Engineer: Which surface of the target does this binder cover?

Analyst: The target is the addiction module toxin RelE from Lactobacillaceae, and the covered patch spans helices and a neighboring strand, mixing hydrophobic and polar side chains. A 72-residue minibinder meets it mainly through its second helix. Every structure and binding effect here is computed, not measured.

Engineer: The target sequence is: MTNKNWQVSFDRQFKLDVNRWRKKADNLQAELQEIIDYILEYGEIPTEYNPHELVDPSLPYAGNMDFHLLDGKVDLLIIYTEINKRRVFRFMRLGSHNELFHPKQQ

The starting binder is: MSAEDRRFYRELLRFLEEVREFMRRPDTSREEQEAILLRLMMAVLFAELFLDDRMIRRMRRAKRRFERWLSQ

Predicted starting complex, target first:
Amino acid sequence: MTNKNWQVSFDRQFKLDVNRWRKKADNLQAELQEIIDYILEYGEIPTEYNPHELVDPSLPYAGNMDFHLLDGKVDLLIIYTEINKRRVFRFMRLGSHNELFHPKQQ
Amino acid sequence: MSAEDRRFYRELLRFLEEVREFMRRPDTSREEQEAILLRLMMAVLFAELFLDDRMIRRMRRAKRRFERWLSQ
Repeated sequence: MTNKNWQVSFDRQFKLDVNRWRKKADNLQAELQEIIDYILEYGEIPTEYNPHELVDPSLPYAGNMDFHLLDGKVDLLIIYTEINKRRVFRFMRLGSHNELFHPKQQ
Repeated sequence: MSAEDRRFYRELLRFLEEVREFMRRPDTSREEQEAILLRLMMAVLFAELFLDDRMIRRMRRAKRRFERWLSQ
């Protein structure tokens, strides 16, 4: 029997990002629930989200994965990584491209 | 606490009662047991994202109790 101990963890900043965005994006909670439920059951991001690796070493989060939320209707994405030895999806950030890749100037 | 947060709080407490009733049944299938465990895992994560430490601890405790019950 294949081990089904898939887990999700949330960085502190991810929780803060969710709290900030939950009031701005009406379907965020429901979509997060669906994605997390899928991970817990199948151990992957649903393929329709088309997750991909961030490869530009000049930008934050190079080497981590991202995918877009809300069918692209809102500029909103999640930055995550997989901790393969523990079967854990670590959700690190949630935000717009500008928020995640263009840190505040000052 | 927002009205939305209070609704989620009630839903999770109602779910905990549902789990307790399930654990009293004399006959449960593995499929039913796995479904309850998945819902408990989701309840812990939901509490982490949207609720408070008290609710997080309650969901984690409920999950551990259910896991122990399954192993007996």

Binder D5, in the first helix, forms a salt bridge with target R22. Is binding preserved in the D5E design?

Analyst: Essentially preserved, by prediction, so the start remains the current lead. The longer glutamate keeps the charge but only grazes R22, while binder M42 picks up target D37. That salt bridge may contribute little.

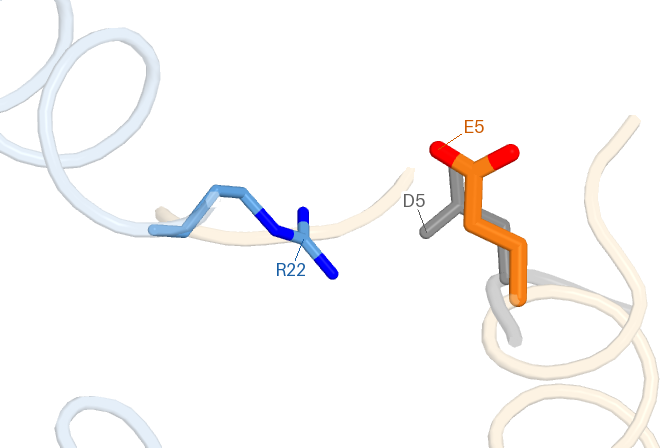
D5E beside target R22, with the old side chain gray, the new one orange and target residues blue. The close-ups each come from a single predicted structure, whose polar contacts are dashed; some don't hold up in repeat predictions, and the text doesn't count them.

Engineer: Binder L45, in the second helix, rests against target V8, F10 and L40. Any binding penalty from L45A?

Analyst: None; it's a large predicted bonus, and L45A becomes the current lead. Alanine keeps only the F10 contact. Binder M42 shifts from target Q33 and I36 to D37 and L40, and binder F50 reaches target L32. Leucine may have been too bulky here, with alanine letting the helix settle into a better fit.

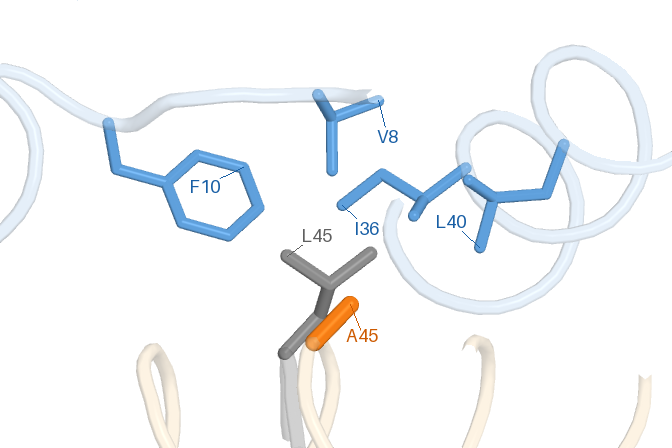
L45A with target V8, F10, I36 and L40.

Engineer: On the same helix, L38 lies against target M1, L40 and E41. Would you expect L38N to loosen the hold?

Analyst: Yes, the predicted hold loosens sharply, so leucine stays. Asparagine barely reaches L40 and E41. Binder F8 also loses target Q29, though binder M42 regains target I36. A polar amide is probably a poor substitute for leucine's nonpolar packing.

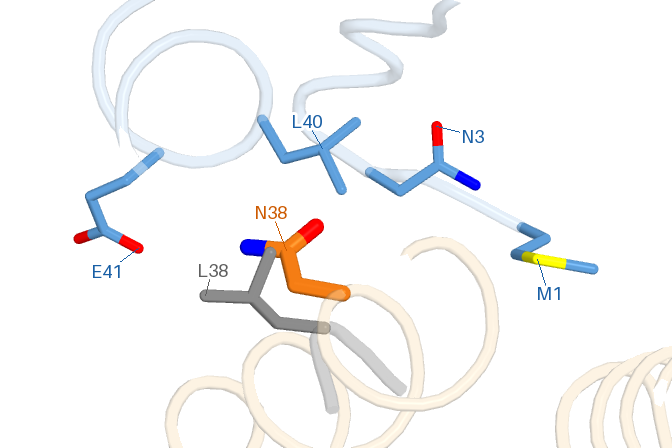
L38N with target M1, N3, L40 and E41.

Engineer: A35, also in the binder's second helix, just brushes target M1. Is A35L expected to keep, gain or lose binding?

Analyst: Likely to keep it, leaving the current lead unchanged. Despite its size, leucine finds no lasting target contact, which suggests there is no pocket here for it to fill.

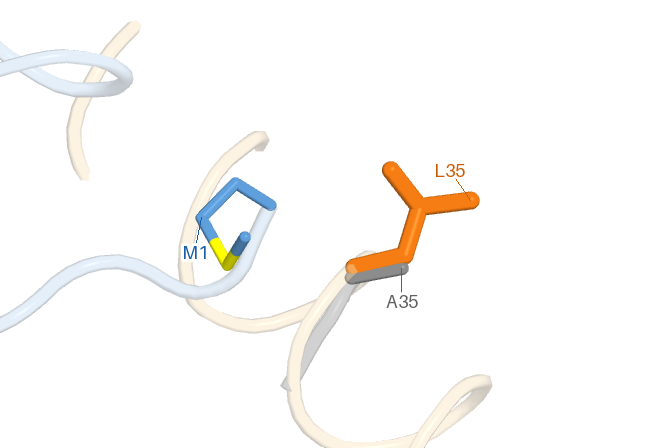
A35L with target M1.

Engineer: Its neighbor E34 also skims target M1. After E34A, does the binder bind more or less avidly?

Analyst: Apparently neither; predicted binding is unchanged, and the mutation is not kept. Alanine makes no stable contact with the target, and the glutamate's charge seems to have offered little.

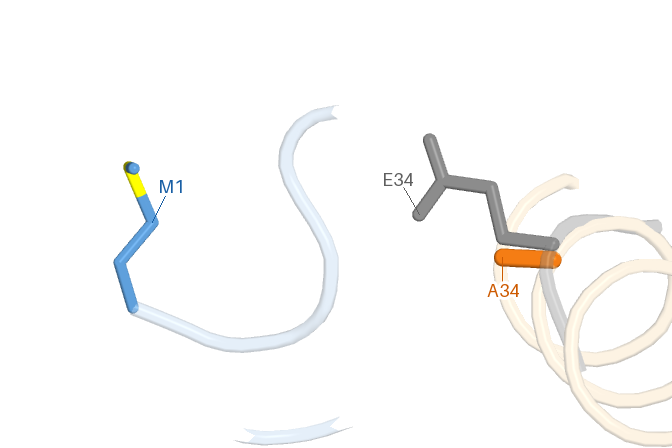
E34A with target M1.

Engineer: E11, in the binder's first helix, has no consistent target partner. Is binding preserved with E11R?

Analyst: Yes, essentially preserved in the predictions, and the current lead stands. Arginine finds no partner either, so the charge reversal is probably too far from the target to matter.

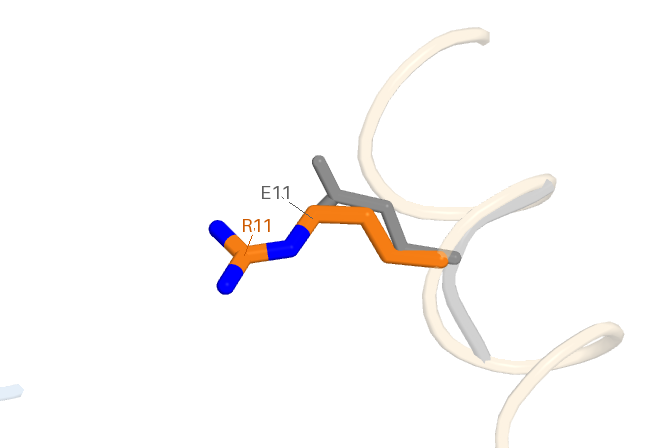
E11R, with no target residue close enough to be drawn.

Engineer: Binder E4, early in that helix, lightly touches target Q29. Any binding penalty from E4S?

Analyst: None is predicted, and no bonus either, so E4 stays. The shorter serine has no persistent target contact, suggesting that the glancing touch is dispensable.

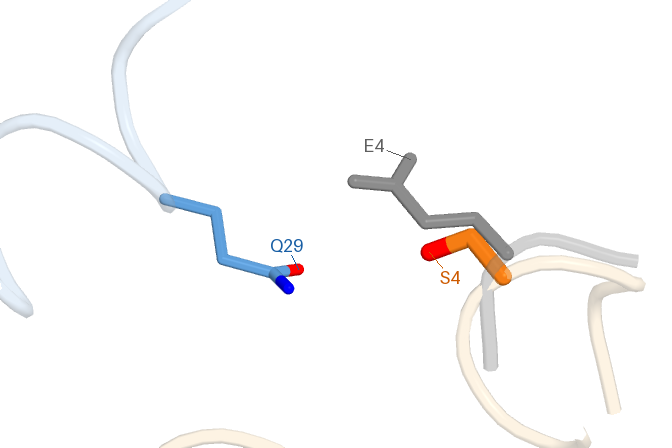
E4S with target Q29.

Engineer: One turn along, binder F8 leans on target Q29. Would you expect F8L to loosen the hold?

Analyst: No, the modelled hold is about the same, and the current lead still carries only L45A. Leucine merely grazes target Q29 and Q33. Binder E4 now packs against Q29, binder F46 trades Q29 for target I36, and binder L49 gains target K15. These shifts may cancel out.

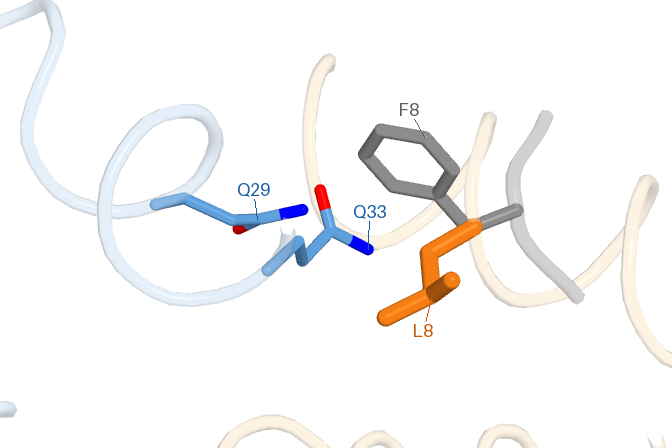
F8L with target Q29 and Q33.

Engineer: F46, in the binder's second helix, sits against target Q29 and Q33. Should F46H keep, gain or lose binding?

Analyst: It is predicted to gain, making L45A+F46H the current lead. Histidine still packs against Q33 and adds a hydrogen bond to target D37. Binder L49 gains target K15 and binder F50 gains Q33, while binder F8 slips from Q29. This polar stretch of the target plausibly suits a ring that can hydrogen-bond better than a purely hydrophobic one.

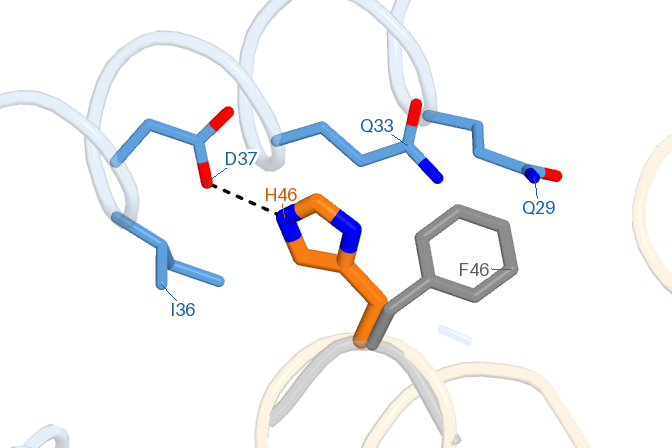
F46H with target Q29, Q33, I36 and D37.

Engineer: A turn further on, binder F50 spans target V18, R22, Q29, L32 and Q33. After F50Y, is binding more or less avid?

Analyst: Less avid, the predictions suggest, so phenylalanine stays. Tyrosine holds on to V18, R22 and Q29 but gives up L32 and Q33. Binder L49 loses target K15, while binder H46 gains target I36. The added hydroxyl may be hard to accommodate in this partly hydrophobic site, displacing the ring.

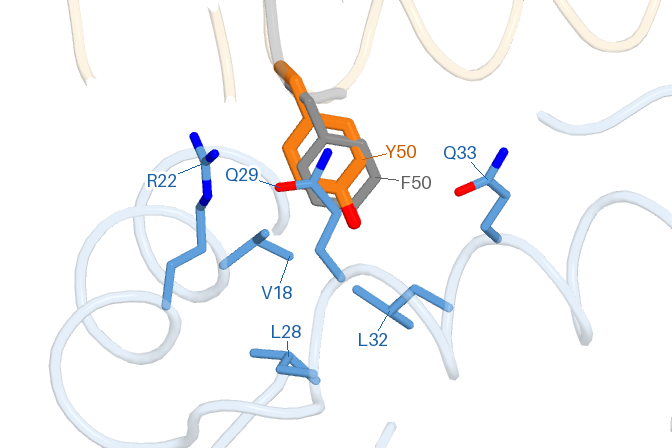
F50Y with target V18, R22, L28, Q29, L32 and Q33.

Engineer: Binder H46 packs against target Q33 and hydrogen-bonds to target D37. Is binding preserved with H46S?

Analyst: No, predicted binding is reduced, and histidine is retained. Serine scarcely touches Q33 and makes no bond to D37. Since both phenylalanine and serine fare worse than histidine, the position seems to need hydrogen-bonding ability together with enough reach to use it.

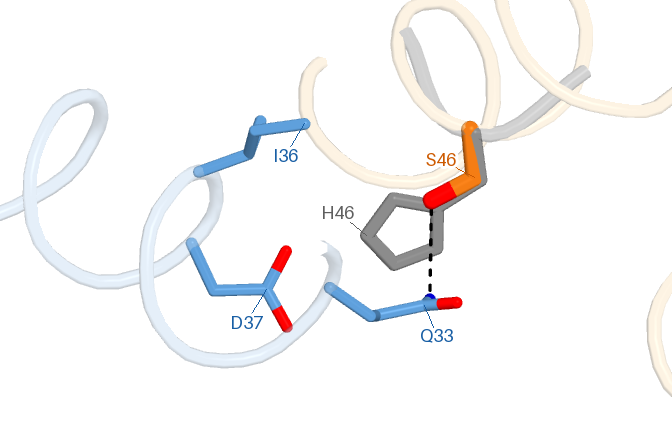
H46S with target Q33, I36 and D37.

Engineer: L49, in the binder's second helix, nestles among target F10, F14, K15 and V18. Any binding penalty from L49F?

Analyst: Yes, a large predicted penalty, so leucine remains. The ring keeps F10, K15 and V18 and reaches target L32 and I36, but loses F14. Next door, binder F50 loses target V18 and Q33. The bigger side chain probably fits poorly and crowds its neighbor, so touching more of the target need not help.

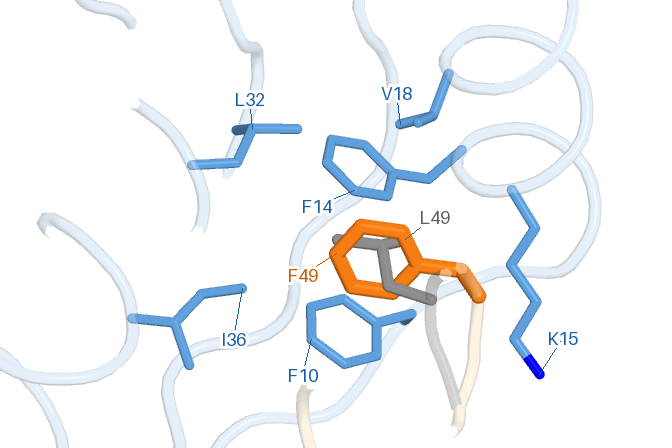
L49F with target F10, F14, K15, V18, L32 and I36.

Engineer: R30, near the start of that binder helix, makes no regular target contact. After R30M, does the binder bind more or less avidly?

Analyst: Neither, it appears; computed binding is unchanged, as is the current lead. Methionine also fails to engage the target, so the position likely lies outside the working interface.

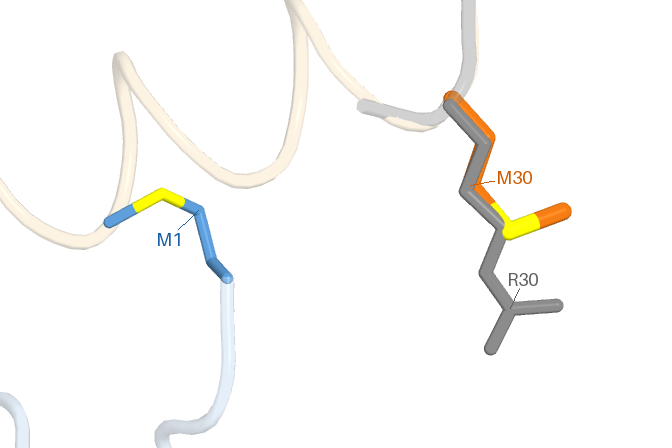
R30M with target M1.

Engineer: In the current lead, first-helix F8 only brushes target Q29 and Q33. Would you expect F8L to loosen the hold in this background?

Analyst: No, it is predicted to tighten it, and F8L+L45A+F46H becomes the current lead. Leucine touches those two residues just as lightly, but binder H46 gains a hydrogen bond to Q33. The benefit may be indirect, with the smaller side chain allowing histidine and Q33 to align. That would fit the neutral result of F8L when position 46 holds phenylalanine, whose side chain cannot form that bond.

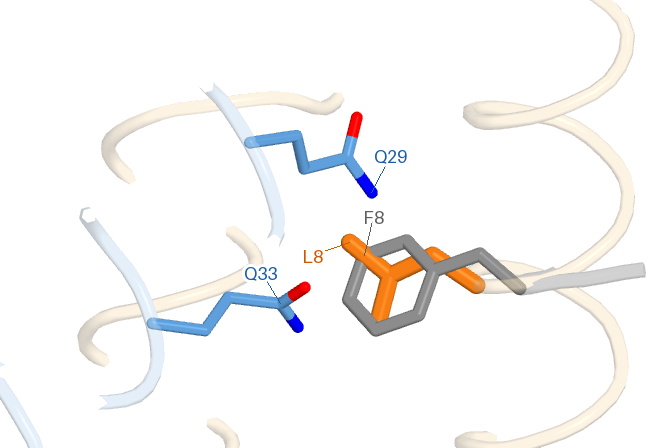
F8L with target Q29 and Q33.

Engineer: L37, in the binder's second helix, contacts target M1. Is L37I expected to keep, gain or lose binding?

Analyst: Likely to keep it, and the mutation is not carried forward. Isoleucine has no sustained target contact, so packing against this terminal loop residue seems to be worth little.

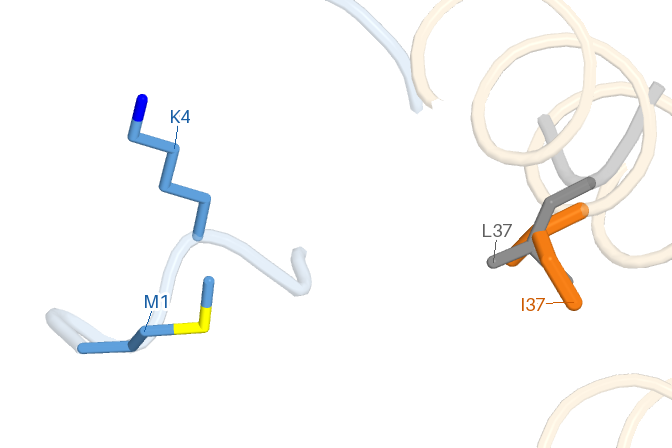
L37I with target M1 and K4.

Engineer: Binder F50 now covers target V18, Q29, L32 and Q33. After F50I, is binding more or less avid?

Analyst: Less avid, by prediction, so the current lead holds. Isoleucine only skims target N19, R22 and Q29. Binder H46 loses its bond to Q33, and target K15 loses both a backbone hydrogen bond with binder E48 and its packing with binder L49. New contacts from binder L51 to K15 and N19 evidently do not compensate. Taken with tyrosine's result, this suggests a site suited to a flat, nonpolar ring.

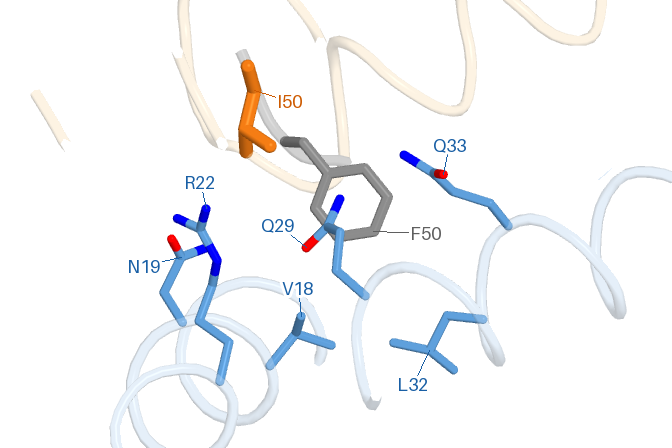
F50I with target V18, N19, R22, Q29, L32 and Q33.

Engineer: Which design is best overall?

Analyst: F8L+L45A+F46H, which is predicted to bind far better than the start and has a confidently modelled interface. Its sequence is: MSAEDRRLYRELLRFLEEVREFMRRPDTSREEQEAILLRLMMAVAHAELFLDDRMIRRMRRAKRRFERWLSQ

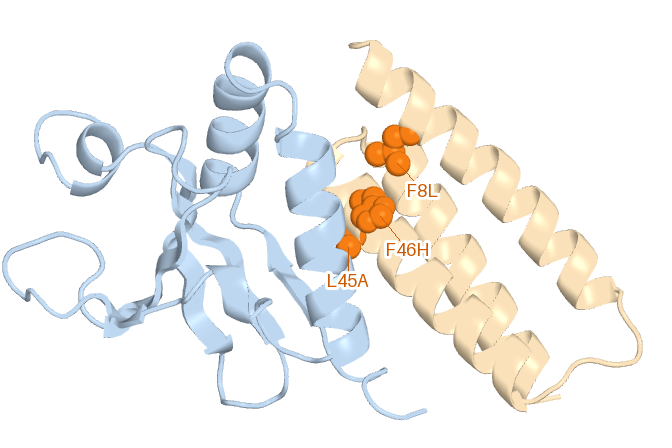
The whole final complex, with the target pale blue, the binder pale orange and the side chains changed by F8L+L45A+F46H as orange spheres.

Engineer: What does this target want from a binder?

Analyst: The predictions favor a second helix whose side chains are closely matched in size to the surface. Binder L38 supplies hydrophobic packing against target L40 and E41, with binder M42 alongside on target D37 and L40, though M42 itself is untested. A small alanine at binder position 45 sits over target F10. Leucine at 49 fits the patch around target F10, F14 and V18, and phenylalanine at 50 bridges target V18, Q29, L32 and Q33.

Where the target turns polar, at Q33 and D37, they favor histidine at binder position 46, long enough to hydrogen-bond and apparently helped by leucine at position 8. The substitutions at binder positions 4, 5, 11, 30, 34, 35 and 37 leave predicted binding about the same. The changes to avoid, by these predictions, are a polar residue like asparagine at 38, extra bulk at 45 or 49, a short or purely hydrophobic side chain at 46, and either adding a hydroxyl to the ring at 50 or removing that ring.